How do you hold on to a surface where hydrophobic side chains, exposed backbone and charges of both signs lie close together? That is the problem posed by this site on a NADAR domain-containing protein from Agaricomycetes incertae sedis: covering the oily parts also risks taking water away from their polar neighbors.

The target sequence: MAAFIQNILVVLPGFSSAETTHHPSSTVGSGDPIYFFDSDKPYFEFTNFSDHIVEYHDLIYPTAEHLFQAFKFMDTDPALAERIRRLPTARMAQQEARKQAHRQRPDWLNVNVSMMDKVLKRKFSQHRSLRHMLRNTGSRELIEDSPIDSFWGIGSDGRGRNELGKALMRLREGLQARRRH

The starting binder, a 73-residue minibinder: MSLFERAERLFQDYQRLPKGSEEASAALLEALDAIHKELKSGNASDKAKELFERAYRALMDKPDDRDDRRRRR

Backbone model:
Amino acid sequence: MAAFIQNILVVLPGFSSAETTHHPSSTVGSGDPIYFFDSDKPYFEFTNFSDHIVEYHDLIYPTAEHLFQAFKFMDTDPALAERIRRLPTARMAQQEARKQAHRQRPDWLNVNVSMMDKVLKRKFSQHRSLRHMLRNTGSRELIEDSPIDSFWGIGSDGRGRNELGKALMRLREGLQARRRH
Amino acid sequence: MSLFERAERLFQDYQRLPKGSEEASAALLEALDAIHKELKSGNASDKAKELFERAYRALMDKPDDRDDRRRRR
């Protein structure tokens, strides 16, 4: 119980706690892609729907999806961004943002990938267990196996752009480059 | 009223509202915002840290919305 909350407090700004560090064995050279999507399977934590809060500008977002969808409105319609943040579930945040798409920032399609990078950087910087999980994927390809999303995932035919997987791989490279010692 | 006392009242509001309602979720999130500000100040009591844990676990105990076939961003 206490270890759970201290793990979260360590990754949030303004807190520190002692942490027992033990390196899991790295499985280098596997080469097999990691497919992630389903909530009952390994690596669901890489989706925006996982139960990991993200703090941004002193506000708590219940999931990465809440923050990502709020970014569509945060500068041009802050009241709508706040309404999205307060919705009970990531699915509701996504559905509301879709319903309100006519109100989103007009340049969204030009910045959506960079805003995802921003969300993931905050999410992973604020959760040490997620950073360890991501590093431990080594150099394996990360693929969002979404049956319907061909932009962020690979879609039903497997030919999608996998932009979420690409963003995670960019983040992983950044974590490996910044390692001290 | 202190940030901790405000967070306690908001968490009590959460507890009397229908589980899964937007009002309950909003009260819980406002409690988390208030506790987070107190924790960030560096002067947080053990009671504030305990309330944060309770509120965080309550936030994660919500209706399952993980219909993976329906997710799109």

Every structure and binding effect here comes from a prediction model, so treat them as plausible guesses and not as measurements. Each trial makes substitutions in the working design, meaning the best binder so far, and is compared with it.

In trial 1, E to P at position 22 with S to R at position 25 is expected to lower affinity sharply. In the binder's second helix, E22 rests against target L87, P88 and M92, while S25 hydrogen-bonds to the backbone of target R86. The variant cannot be placed reliably. Proline may disturb the helix, or arginine may be too large for the serine's space.

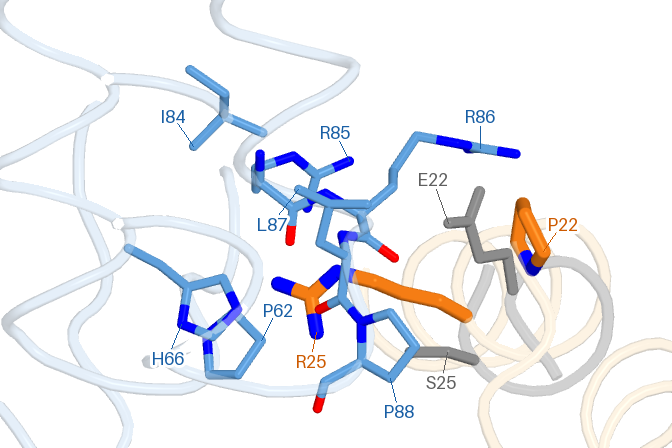
S to R at position 25 and E to P at position 22, overlaid on the earlier pose near target R86, L87 and P88, with old side chains gray, new ones orange and target residues blue. Each close-up shows one of several predicted models, with close polar atoms joined by dashes; the text goes by what most predictions agree on, which may be fewer bonds.

For trial 2, E to F at position 22 and R to E at position 72, the model expects binding to hold. Binder F22 keeps contact with target P88. In the binder's tail, E72 forms a salt bridge with target R98, where arginine had lain against a like charge. Binder R66 loses its bridge to target D51, perhaps cancelling that gain. Neither substitution is kept.

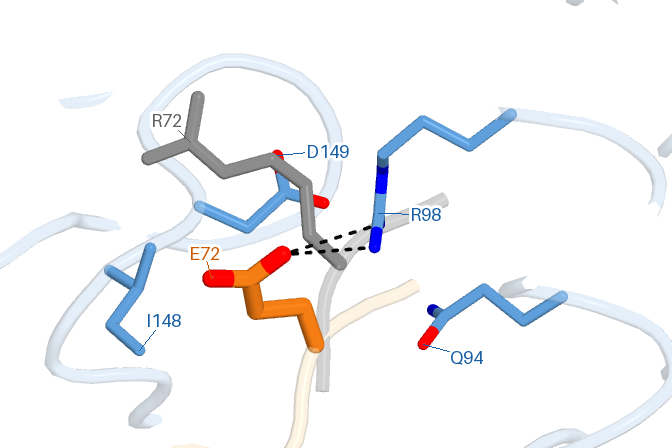
R to E at position 72, with target Q94, R98 and I148.

The predicted effect of trial 3, A to K at position 26 and Y to W at position 56, is that modelled binding gets much weaker. Binder A26 only grazes target R86, and Y56, in the third helix, sits against target F4, I8 and I53. No dependable bound structure emerges. Lysine near an arginine and an oversized ring are both plausible causes.

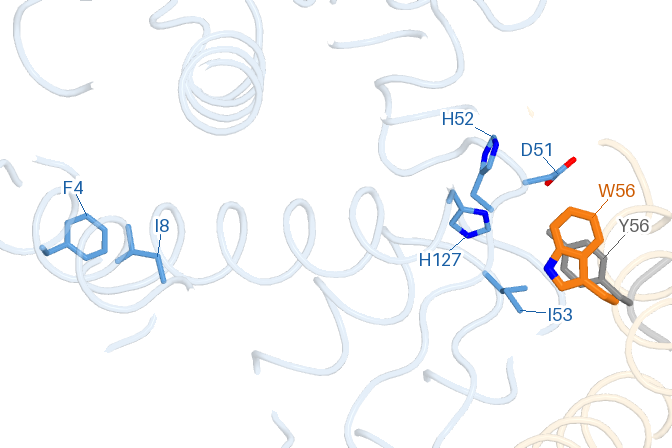
Y to W at position 56, with target F4, I8 and I53.

In trial 4, K to M at position 40 with F to H at position 52 is expected to lower affinity. Methionine trades a salt bridge with target D58 for contact with target I8 and L9. Histidine keeps the phenylalanine's contact with target I5 but loses I8. The new packing, including some by binder A26 and L39, apparently cannot offset a missing charge pair and a more polar ring.

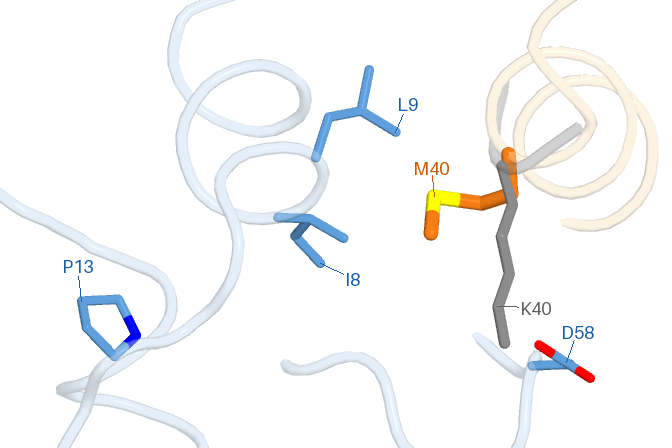
K to M at position 40, with target I8, L9 and D58.

For trial 5, E to F at position 22 and F to V at position 52, the model expects binding to fall. Binder F22 touches target L87, but V52 has no lasting contact, and binder R71 no longer lies against target F37. Since F22 is tolerated in trial 2, the likelier culprit is valine, which seems too short to reach target I5 and I8.

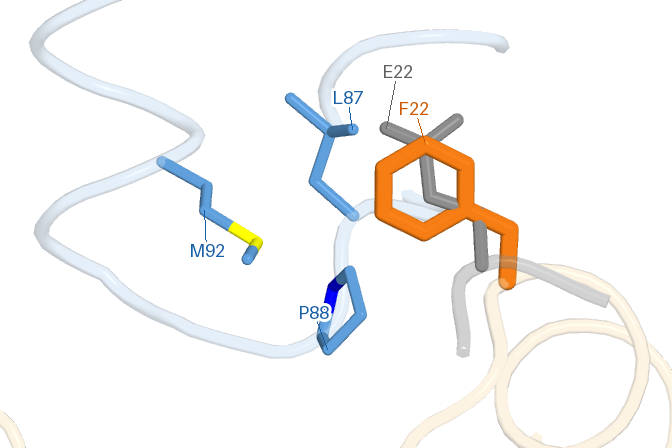
E to F at position 22, with target L87, P88 and M92.

In trial 6, the predicted effect of L to E at position 32 and L to Y at position 39 is that binding gets far weaker. Both second-helix leucines make only glancing contact, L32 with target I60 and L39 with target L9 and F15. The variant has no trustworthy placement, so contacts explain little. A charge or a bulky ring may fit poorly in these hydrophobic surroundings.

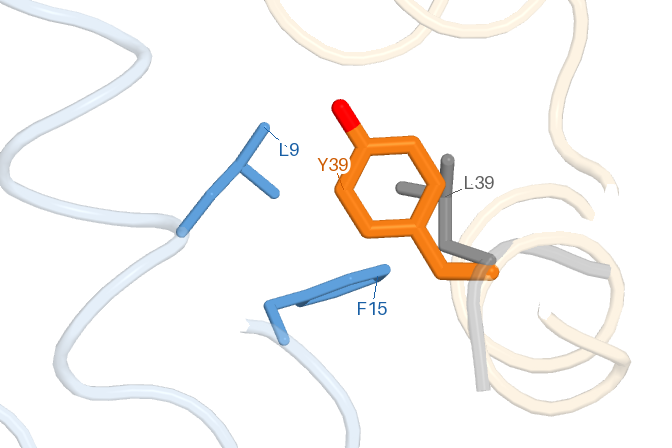
L to Y at position 39, overlaid on the earlier pose near target L9 and F15.

Trial 7, S to I at position 21 with D to W at position 33, is expected to reduce affinity greatly. Binder S21, in a loop, just brushes target P88. Binder D33 does more, hydrogen-bonding to the backbone of target I60 and pairing with target R85. The model finds no convincing complex, possibly because tryptophan cannot reproduce those compact polar contacts.

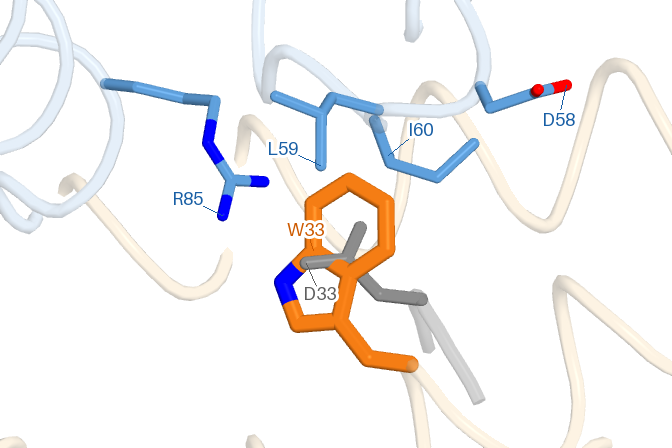
D to W at position 33, overlaid on the earlier pose near target D58, I60 and R85.

For trial 8, E to M at position 53 and K to W at position 62, the model expects binding to drop. In the third helix, binder M53 meets target L12, where glutamate met M1 and I5. In the following loop, W62 leans on target P88 without the lysine's hydrogen bond to its backbone. That lost bond may be the cost, though the two substitutions are not separated.

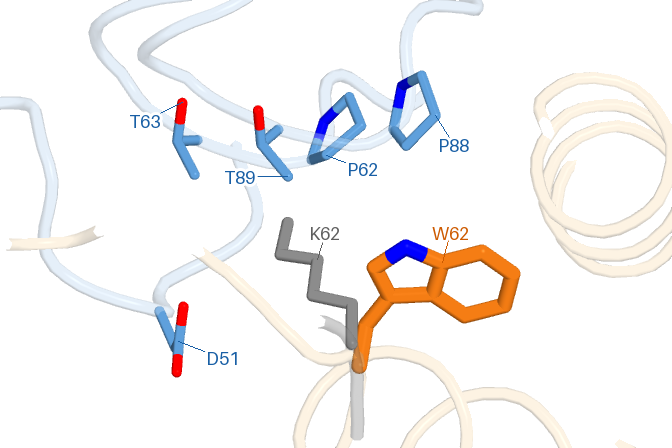
K to W at position 62, with target D51, P88 and T89.

The expected effect of trial 9, E to M at position 22 and R to N at position 66, is that binding gets neither stronger nor weaker. Binder M22 covers target L87 and P88, and L32 gains contact with target I60. N66 gives up the salt bridge to target D51, suggesting that this bridge is dispensable or easily offset. The starting sequence remains the working design.

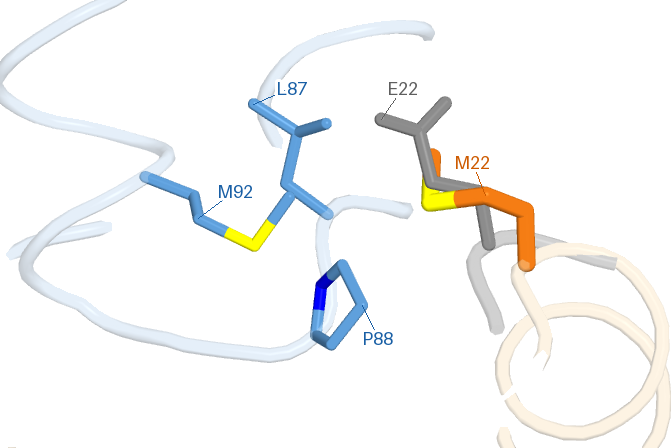
E to M at position 22, with target L87, P88 and M92.

In trial 10, K to R at both positions 40 and 62 is expected to lower affinity steeply. Binder R40 still pairs with target D58, while R62 keeps the backbone bond to target P88 and adds a bridge to target D51. Binder L29 loses contact with target R85, but the contacts do not really account for so large a fall.

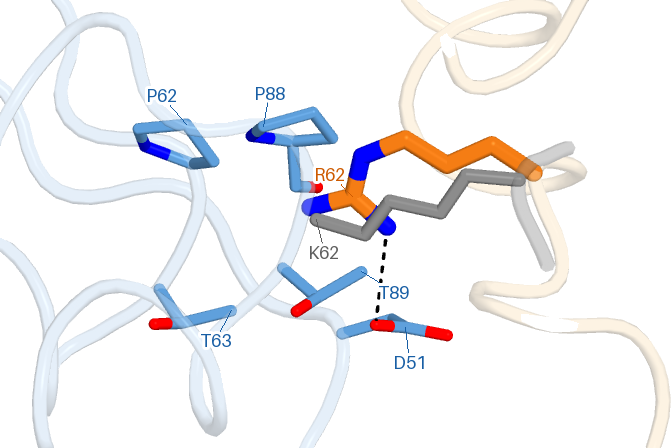
K to R at position 62, with target D51 and P88.

For trial 11, F to T at position 52 and K to M at position 62, the model expects binding to fall a long way, and it settles on no reliable arrangement. Threonine lacks the ring that covers target I5 and I8, and methionine's side chain cannot donate a hydrogen bond to target P88. Either loss could matter, consistent with the earlier substitutions at both positions.

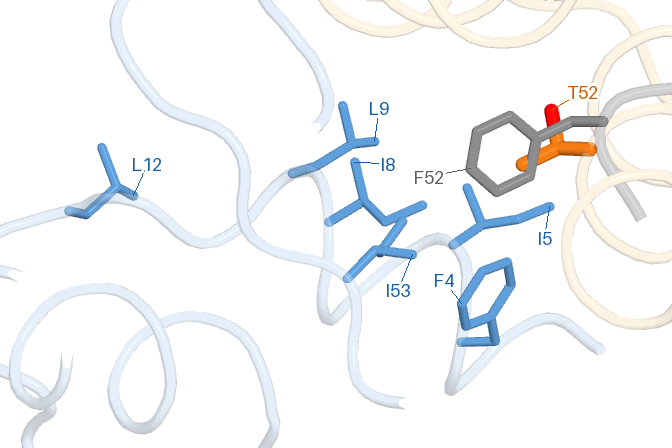
F to T at position 52, with target I5, I8, L9 and L12.

In trial 12, the likely effect of D to N at position 33 and A to R at position 44 is that predicted binding gets stronger. Binder N33 hydrogen-bonds to the backbone of both target D58 and I60, and nestles against L59 and I60. An amide can donate as well as accept, which probably suits this exposed backbone. The salt bridge to target R85 passes to binder E30, while R44 reaches from a loop to the backbone of target V11, where alanine had no stable contact. Binder S25 and D65 each lose a hydrogen bond, yet the pair comes out ahead, and both substitutions enter the working design.

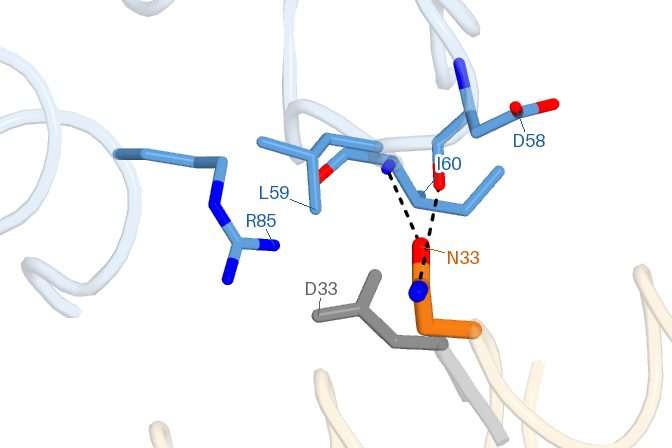
D to N at position 33, with target D58, L59, I60 and R85.

In trial 13, E to Y at position 22 with R to M at position 70 is expected to leave affinity about intact. Position 22 shifts from target P88 and M92 to R86 and L87. In the tail, methionine removes a positive charge near target R91 but makes little contact itself. Neither substitution is carried forward.

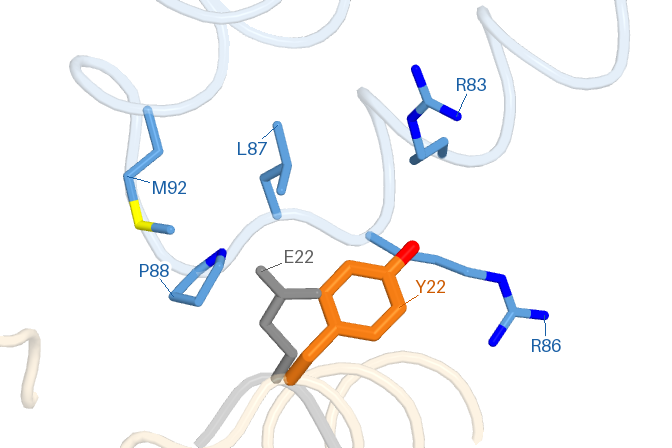
E to Y at position 22, with target R86, L87, P88 and M92.

For trial 14, N to P at position 33 and K to D at position 37, the model expects binding to fall heavily, with no credible docked structure. Proline removes the amide that bonds to the target backbone and may kink the second helix. Binder K37 lies against target D58, so aspartate there could add repulsion.

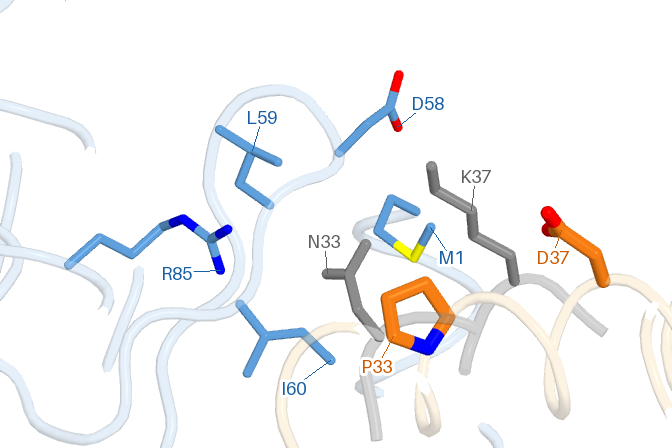
N to P at position 33 and K to D at position 37, with target D58, L59 and I60.

In trial 15, the predicted effect of E to V at position 22 and H to Y at position 36 is that binding gets stronger. Binder H36 touches target V11 and I60, whereas Y36 spreads across target F4, I5, I8, E55, D58 and I60. The larger ring plausibly helps by spanning the target's first helix and neighboring strands, although it is not tested alone. Binder V22 stays on target P88, N33 gains a hydrogen bond to target R85, and L39 meets target I8. Both substitutions join the working design.

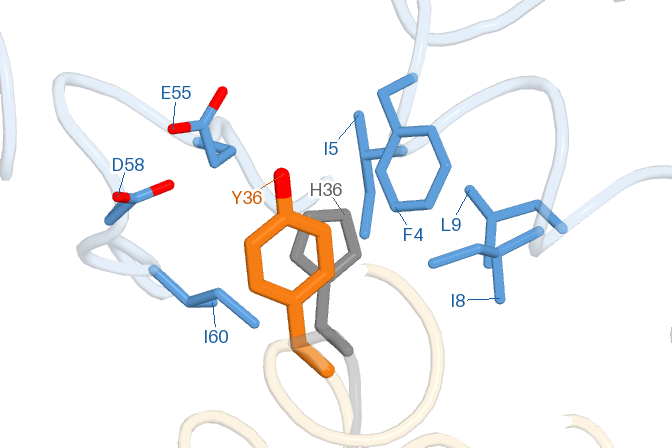
H to Y at position 36, with target F4, I5, I8, E55 and I60.

Trial 16, E to L at position 53 with Y to D at position 56, is expected to lower affinity severely. Binder L53 picks up target M1 and I5, but D56 touches only target F4, abandoning the tyrosine's contacts with L9, F15 and I53. Binder Y36 also loses target F4 and I5. A carboxylate on this hydrophobic patch is the probable problem.

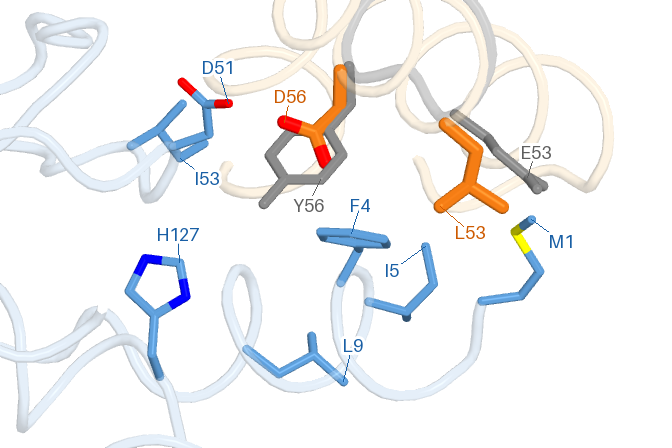
Y to D at position 56 and E to L at position 53, with target M1, F4, I5, L9 and I53.

The best design overall comes from trial 15. It carries V22, N33, Y36 and R44, and is predicted to bind far better than the start, with a confidently modelled interface.

Its sequence: MSLFERAERLFQDYQRLPKGSVEASAALLEALNAIYKELKSGNRSDKAKELFERAYRALMDKPDDRDDRRRRR

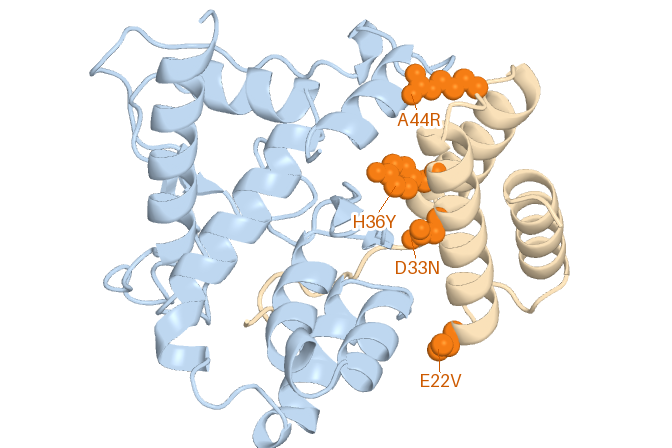
The whole final complex, with the target pale blue, the binder pale orange and side chains that differ from the start as orange spheres.

For this target, the predictions favor aromatic side chains at binder positions 36, 52 and 56, with tyrosine, phenylalanine and tyrosine covering the target's hydrophobic first helix and nearby I53 and I60. Alongside them, they favor a small polar residue at position 33, with asparagine bonding to the target backbone at D58 and I60. The best design also keeps leucines at 29, 32 and 39, and lysines at 40 and 62 facing target D58 and P88. Because substitutions come in pairs, these individual preferences are inferences.

Binder position 22 accepts varied side chains, and tail positions 66, 70 and 72 tolerate the replacements tried. The predictions disfavor proline in the second helix, smaller or more polar residues at 52 and 56, and new acids beside hydrophobic patches or target D58. Extra bulk is no general remedy, since every variant that introduces tryptophan is predicted to bind worse, as is the seemingly conservative exchange of lysines 40 and 62 for arginine.